# Fitting a Nanobody to an Arginine-Rich Strand and Loop on a GntR Regulator

The target is a GntR family transcriptional regulator from Streptomyces uncialis, or perhaps one domain of it. Proteins of this family control genes by binding DNA. The binder is a nanobody, and both chains are numbered sequentially as shown.

Target sequence: MSYGPDDQIERDAPDAPYEQLAEILRARIARGDWKPDRALTAETRLSGEYKLSRPTIRRAIDALVDAGLVYRVPGRGAFVTARGAGGDT

Starting nanobody: QVQLVESGGGLVQAGGSLRLSCAASGRTSSIAAFGWFRQAPGKEREFVAVVEWSTGETDYAHSVKGRFTISRDNAKNTVYLQMNSLKPEDTAVYYCAVLVDEDEEPLFDYWGQGTQVTVSS

Computed backbone of the complex, before any changes:
């Protein structure tokens, strides 16, 4: 199933909520919602925006880290890579 | 303003090692983290390693874990990248960057000019 940057989580879909969120965030990154090497929206705000627990948000972000689209700075949050942000010049 | 100077790049055969350095000068009191990034020809810049300045906690891109080590010298405002077991895929210009602790939307704002690392097969 393909996810766009403005999609919402569907609880009865076959993909787990963290998988859906990872794909939605991937699409938002590709659309340019965050500049390269800028911090993503904080986990607490994403939790409110998508109505998901913080562990579920964290798991979605972990999937983005594994894909090389996001990296973590300890104590400072998650940051978007240039590769994920579509930052062609 | 923060100025960054990278050094230590060069040509090395696969399996070899290099050690990169990055020295910061200027308004260094606000540095929150140092990062290493790289850009291969025809590709987007990618994350390599980071160290949070106050705690010394580190993280790495999956592709370099176990092979690369970031370390710091607080007294010199200098960060290092020890690169072991180098592969041709590690060939890139390596950039140092700093995160400064100035606003609620932190961004790596200050970048060095880069140092070339070439790994021959």
């Amino acid at each position: 199933m393909s996810y766009g940057p403005d999609d919402q989580i569907e609880r009865d879909a076959p993909d787990a909520p963290y998988e859906q969120l990872a794909e939605i965030l991937r699409a938002r990154i590709a659309r340019g919602d965050w500049k390269p090497d800028r911090a993503l929206t904080a986990e607490t705000r994403l939790s409110g925006e998508y109505k998901l627990s913080r562990p579920t948000i964290r798991r979605a972000i972990d999937a983005l880290v594994d894909a090389g689209l996001v990296y973590r700075v300890p104590g400072r949050g998650a940051f978007v890579t240039a590769r994920g942000a579509g930052g062609d010049t | 303003q923060v100025q960054l100077v990278e050094s230590g790049g060069g040509l090395v055969q696969a399996g070899g090692s290099l050690r990169l350095s990055c020295a910061a000068s200027g308004r260094t009191s606000s540095i929150a983290a140092f990062g290493w990034f790289r850009q291969a020809p025809g590709k987007e810049r990618e994350f390599v390693a980071v160290v949070e300045w106050s705690t010394g906690e580190t993280d790495y891109a999956h592709s370099v874990k176990g092979r690369f080590t970031i370390s710091r010298d607080n007294a010199k405002n200098t960060v290092y990248l020890q690169m072991n077991s180098l592969k041709p895929e590690d060939t890139a210009v390596y950039y140092c960057a700093v995160l400064v602790d100035e606003d609620e939307e932190p961004l790596f704002d200050y970048w060095g000019q880069g140092t070339q690392v070439t790994v021959s097969s």

The site poses a mixed chemical problem. Target Y71, V73 and F79 offer aromatic and greasy surface on neighboring strands, but target R72, R76, R38 and R83 surround it with positive charge, and target D37 adds a negative one. A binder has to cover the greasy part without leaving the charges unanswered.

In the starting model, binder F108, in the third binding loop (CDR3), covered Y71, V73, F79 and D37, and its backbone hydrogen-bonded to D37's backbone. CDR3 residue P106 made a similar backbone pairing with A39. Binder E52 (CDR2) and D101 (CDR3) formed salt bridges with R76, and framework residue R45 formed one with D37. All of these structures, and the effects on binding reported below, are plausible computed predictions; nothing here was measured.

## 1. D59->N

The first variant changed D59, in CDR2, to asparagine. The substitution is predicted to be helpful, and it became the best design so far. D59 had made only slight contact with target R72 and P74. N59 hydrogen-bonded to the backbone of R72 through its side chain and lay against P74. Giving up a negative charge beside an arginine might have looked costly; the likely reason it was not is that the neutral amide made a hydrogen bond the acid had not.

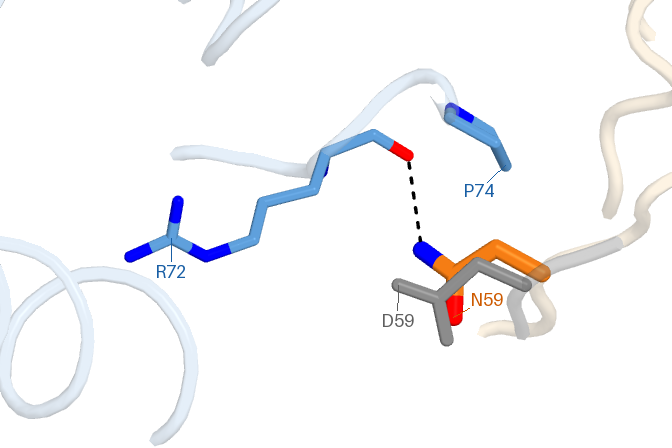
Close-up of D59->N, with the old side chain in gray, the new one in orange and target residues R72 and P74 in blue. These views use one predicted model apiece and draw its polar contacts as dashes; the text goes by what most predictions agree on, which may be fewer bonds.

## 2. F108->K

This variant replaced the aromatic F108 in CDR3 with lysine. It ranks worse, so N59 stayed in the best design so far and K108 was dropped. F108 had covered D37, Y71, V73 and F79 on the target; K108 kept no lasting contact, and the nanobody settled in a different pose. A charged chain is probably a poor substitute for a ring on a greasy surface, especially one with arginines nearby.

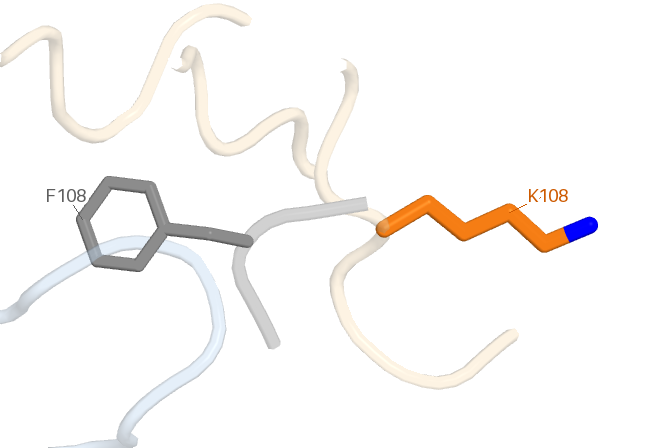
Close-up of F108->K, with the old binder laid onto the new pose; no target residue is close enough to be drawn.

## 3. L99->W

Here L99, in CDR3, became tryptophan. The predicted effect is strongly negative, and the substitution was not kept. L99 had rested against target R76 and F79. With W99 the model gave no pose that could be trusted, so the new side chain's contacts cannot be read. Tryptophan is much larger than leucine, and lack of room is a possible cause.

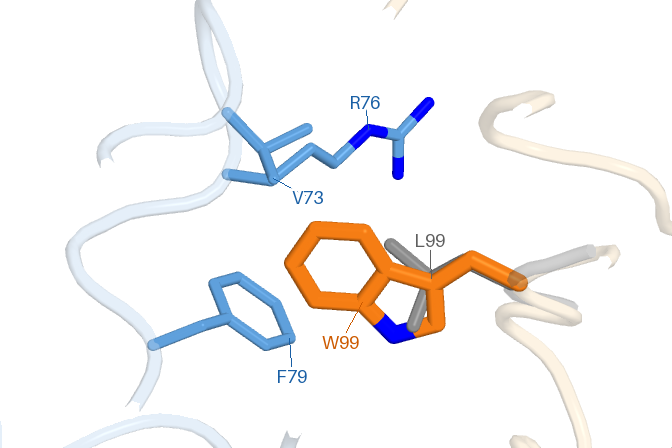
Close-up of L99->W, with the variant laid onto the earlier design's pose, showing target residues V73, R76 and F79.

## 4. L107->G

The next variant cut L107, between the CDR3 residues P106 and F108, back to glycine. It ranks better than the best design so far and replaced it. L107 had lain against target R38, while G107 made only passing contact with R38, D37 and F79. Nearby, the salt bridge to R38 changed hands, from binder E105 to binder D109. Leucine's greasy side chain was perhaps of little value beside a charged arginine, so losing it could have cost little.

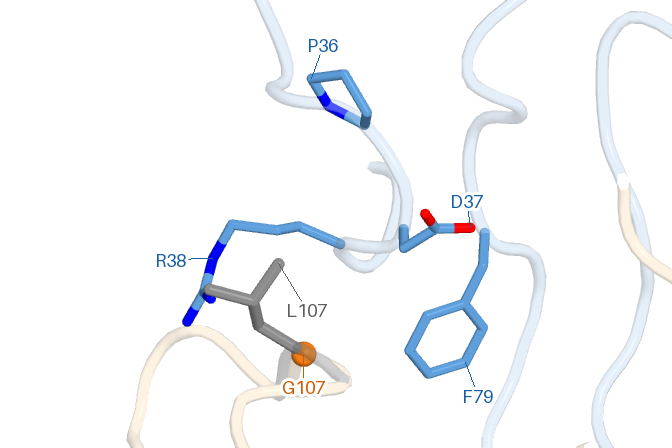
Close-up of L107->G, showing target residues P36, D37, R38 and F79.

## 5. F108->Y

Position 108 was tested again, this time with tyrosine, which differs from phenylalanine by one hydroxyl group. The substitution is predicted to weaken binding greatly, and F108 was retained. Y108 kept the backbone pairing with D37 and still covered D37, Y71 and V73, but lost F79. Binder E44 also lost its contact with A82, and P106 its packing on A39. The added polar group may have been unwelcome among greasy neighbors.

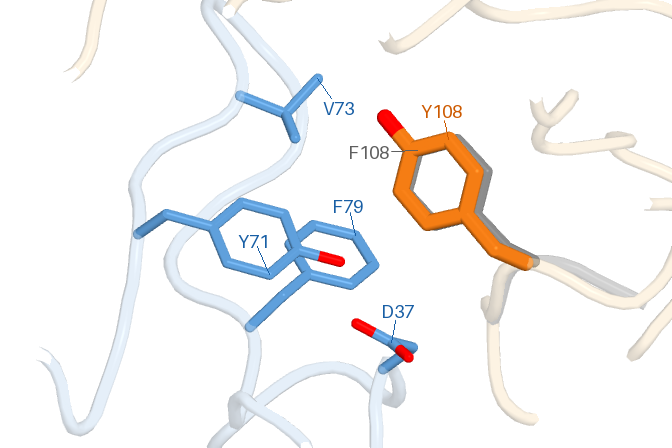
Close-up of F108->Y, showing target residues D37, Y71, V73 and F79.

## 6. S54->T

In this variant S54, in CDR2, became threonine, a gain of one methyl group. It is predicted to be harmless, ranking level with the best design so far, which stayed as it was. Neither S54 nor T54 made lasting contact with the target, which fits the lack of effect.

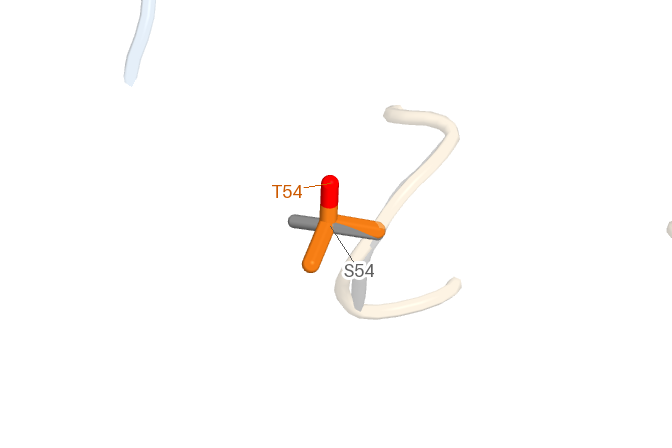
Close-up of S54->T; no target residue is close enough to be drawn.

## 7. F108->W

Tryptophan, a larger aromatic, then took the place of F108. This variant ranks worse, and the substitution was set aside. W108 kept the backbone pairing with D37 and gained a hydrogen bond to Y71, yet it no longer reached V73 or F79. Framework residue W111 also let go of D37. The extra hydrogen bond evidently did not make up for the rest, and the larger ring system may simply have fitted less well.

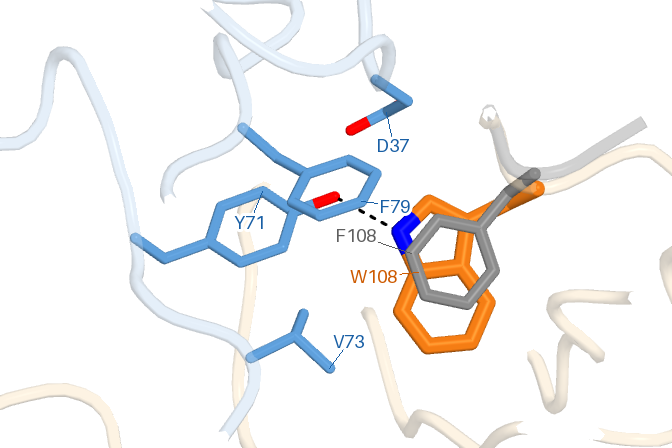
Close-up of F108->W, showing target residues D37, Y71, V73 and F79.

## 8. A32->S, N59->S and L99->F

Three substitutions came together: A32 in CDR1 to serine, the newly acquired N59 to serine, and L99 to phenylalanine. The combination is predicted to be very harmful, and none of it was carried forward. Most contacts survived. S32 exchanged packing on R76 for a hydrogen bond to it, S59 still bonded to the backbone of R72 and touched P74, and F99 still covered R76 and F79. Only P106's packing on A39 was lost. These contacts do not explain so large a drop, and the blame cannot be divided among the three.

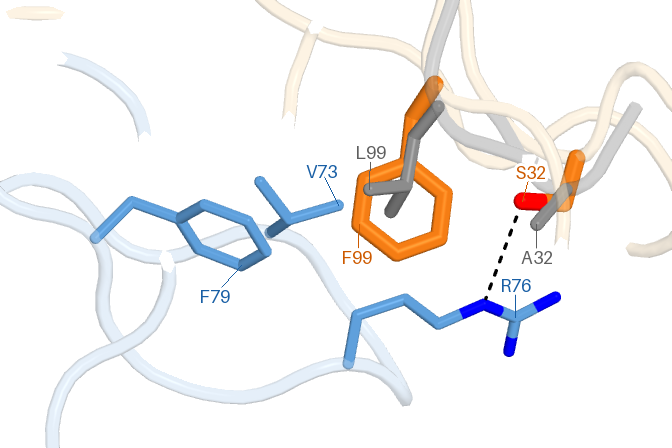
Close-up of L99->F and A32->S, showing target residues V73, R76 and F79.

## 9. L99->V

L99 was next shortened to valine, on its own. The predicted effect is close to nil, and leucine stayed in the best design so far. V99 still touched F79 but gave up R76. Losing that contact made no visible difference, which suggests that leucine's extra reach contributed little here.

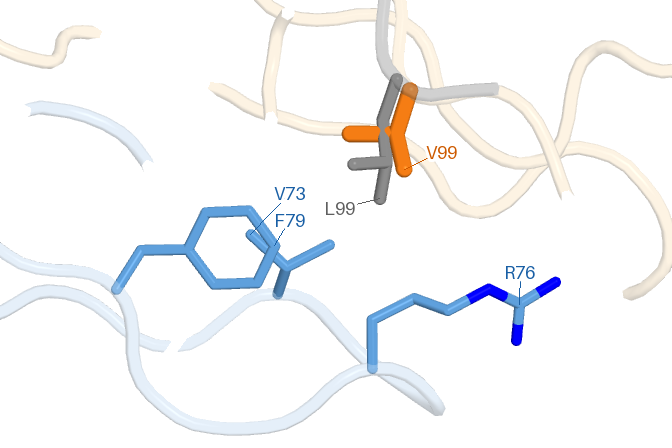
Close-up of L99->V, showing target residues V73, R76 and F79.

## 10. E52->F, N59->S and F108->L

This variant joined three substitutions: E52 in CDR2 to phenylalanine, N59 to serine, and F108 to leucine. It ranks far worse, and the best design so far was unchanged. Before the change, E52 held a salt bridge with R76, N59 bonded to the backbone of R72, and F108 covered the greasy patch. No trustworthy pose came back, so the new contacts are unknown. Losing E52's negative charge opposite R76 is a plausible part of the harm, but the three effects cannot be separated.

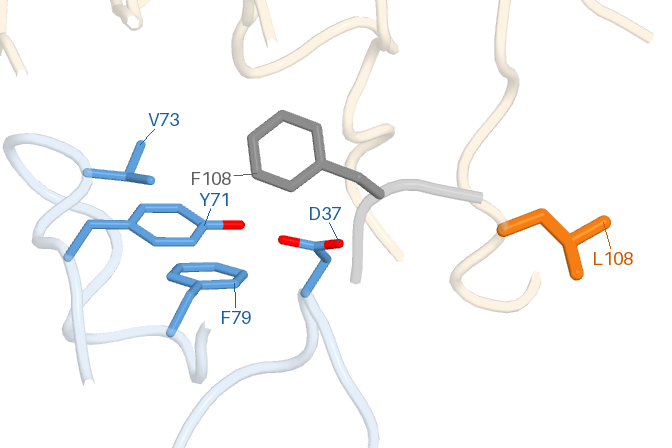
Close-up of F108->L, with the variant laid onto the earlier design's pose, showing target residues D37, Y71, V73 and F79.

## 11. F108->P

Proline at position 108 was the next substitution. It is predicted to weaken binding severely, and F108 stayed. P108 touched only D37 and lost both the backbone pairing there and the cover over Y71, V73 and F79. New backbone hydrogen bonds to R38, from P108 and G107, did not compensate. Proline has no aromatic ring to spread over the patch, which probably accounts for part of the loss.

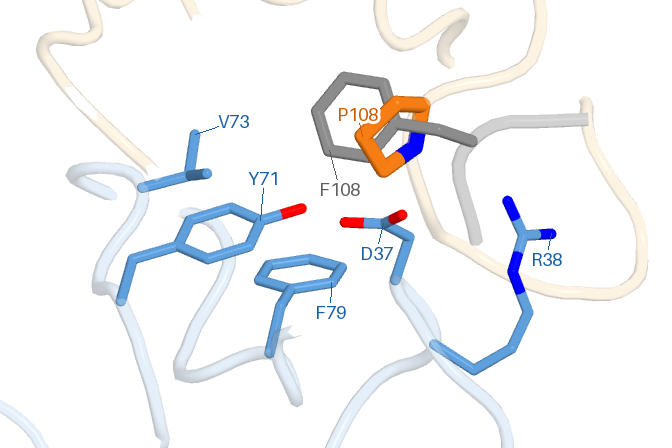
Close-up of F108->P, showing target residues D37, R38, Y71, V73 and F79.

## 12. V50->W

Here V50, in CDR2, became tryptophan. The variant ranks far worse, and valine was kept. V50 had made a compact contact with V73. W50 reached more of the target, adding R76 and a hydrogen bond to the backbone of P74, and E44 gained a salt bridge with R83. But the pose shifted, and F47 moved off Y71 onto V73 and P74. The bulk of tryptophan may have forced that shift, so more contacts did not mean a better prediction.

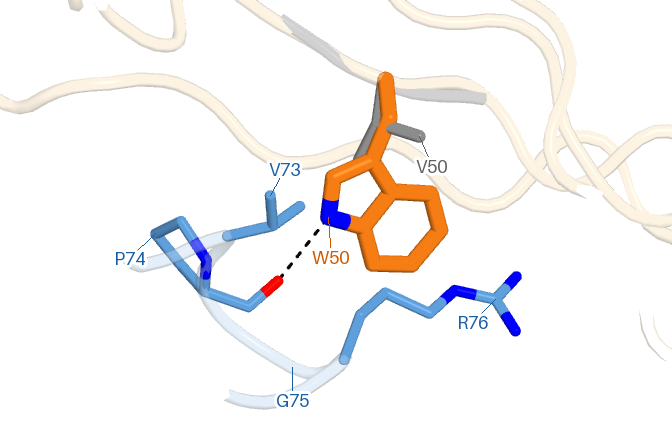
Close-up of V50->W, with the old binder laid onto the new pose, showing target residues V73, P74, G75 and R76.

## 13. T58->N

T58, in CDR2, was changed to asparagine. The substitution is predicted to be neutral, and the best design so far did not change. Both side chains made only glancing contact with P74, so there was little to gain or lose.

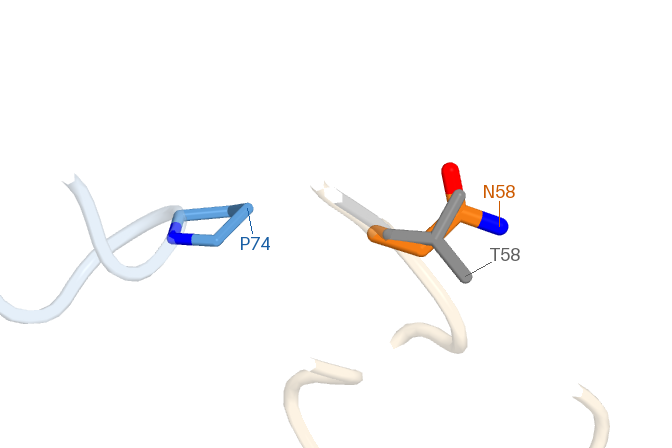
Close-up of T58->N, showing target residue P74.

## 14. F108->Q

Glutamine, polar but uncharged, was tried in place of F108. The predicted effect is strongly negative, and the substitution was rejected. Q108 held no lasting contact, and the nanobody took a different pose. As lysine had also failed here, charge alone is unlikely to be the trouble; the loss of a greasy ring is the simpler inference.

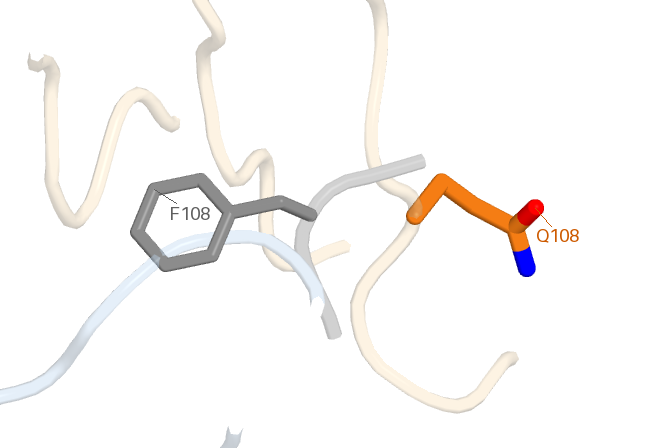
Close-up of F108->Q, with the old binder laid onto the new pose; no target residue is close enough to be drawn.

## 15. T58->S

T58 was then changed to serine, which is slightly smaller. This variant ranks about level with the best design so far, which was left alone. S58, like T58, only grazed P74, in keeping with a position at the edge of the contact.

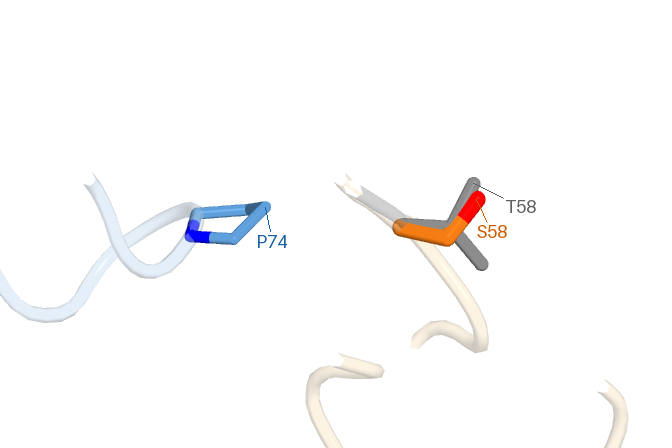
Close-up of T58->S, showing target residue P74.

## 16. L99->Y, D101->S and P106->E

Three CDR3 residues changed at once: L99 to tyrosine, D101 to serine, and P106 to glutamate. Together they are predicted to be very harmful, and all three were dropped. Y99 still covered R76 and F79, but S101 lost the salt bridge with R76, and E106 lost the backbone pairing with A39, barely meeting R38 and A39. The pose shifted, and F47 came away from Y71. Serine cannot replace aspartate's charge opposite an arginine, though how much that mattered within the trio is unknown.

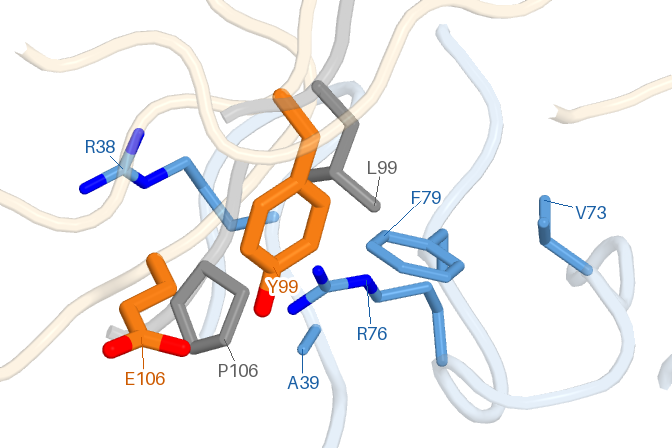
Close-up of P106->E and L99->Y, showing target residues R38, A39, V73, R76 and F79.

## 17. A32->I, L99->A and D109->Y

The last variant combined A32 to isoleucine in CDR1 with L99 to alanine and D109 to tyrosine in CDR3. It is predicted to strengthen binding and became the best design so far. I32 still lay against R76, A99 made no lasting contact, and Y109 replaced a salt bridge with R38 by packing on it. D101's salt bridge with R76 and E105's backbone hydrogen bond to R38 were lost. An aromatic ring can sit favorably against an arginine, which may have helped at 109, but no single substitution can be credited.

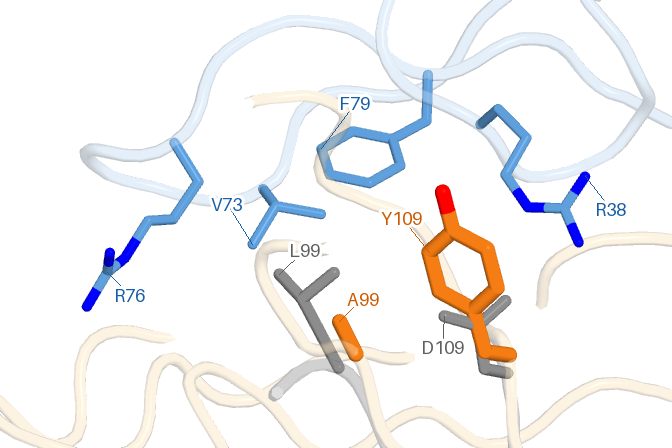
Close-up of L99->A and D109->Y, showing target residues R38, V73, R76 and F79.

This variant was the overall best, carrying A32->I, D59->N, L99->A, L107->G and D109->Y. It ranks far better than the starting nanobody, and its modelled interface is confident.

Final nanobody: QVQLVESGGGLVQAGGSLRLSCAASGRTSSIIAFGWFRQAPGKEREFVAVVEWSTGETNYAHSVKGRFTISRDNAKNTVYLQMNSLKPEDTAVYYCAVAVDEDEEPGFYYWGQGTQVTVSS

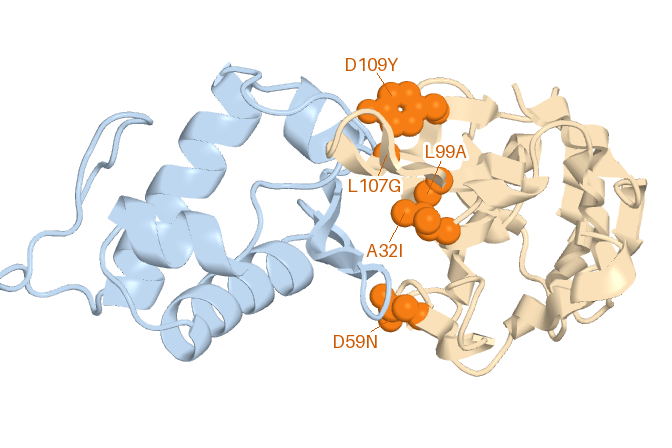
The whole final complex, with the target in pale blue, the binder in pale orange and the side chains that differ from the start as orange spheres.

## What this target wants from a binder

The predictions favor a phenylalanine at binder position 108, over target Y71, V73 and F79. Lysine, glutamine, proline, tyrosine and tryptophan all ranked worse there, and leucine did so within a combination. Keeping the backbone pairing with D37 was not enough, as tyrosine and tryptophan showed.

Around that ring, the CDR2 positions want modest, well-matched side chains. Position 50 favors small, greasy valine over tryptophan. Position 59 favors asparagine over aspartate, with a hydrogen bond to the backbone of R72; serine appeared only in poor combinations. E52 answers R76 with a negative charge and is best left alone, though its replacement was never tested singly. Positions 54 and 58 tolerated small changes.

In CDR3, position 99 does not need a large side chain. Valine was neutral and alanine was part of the best design, while tryptophan did badly alone and phenylalanine and tyrosine did badly in company. Glycine suits position 107. P106 supplies a backbone pairing with A39 and is worth keeping, with the caution that its one replacement came alongside others. Toward R38, both an acid and a tyrosine at 109 appeared in improved designs, so charge is not the only answer there.

Framework residues F37, F47, R45 and W111 also support the final interface, but none was varied. Above all, the predictions advise against bulk at 50 or 99 and against anything but phenylalanine at 108.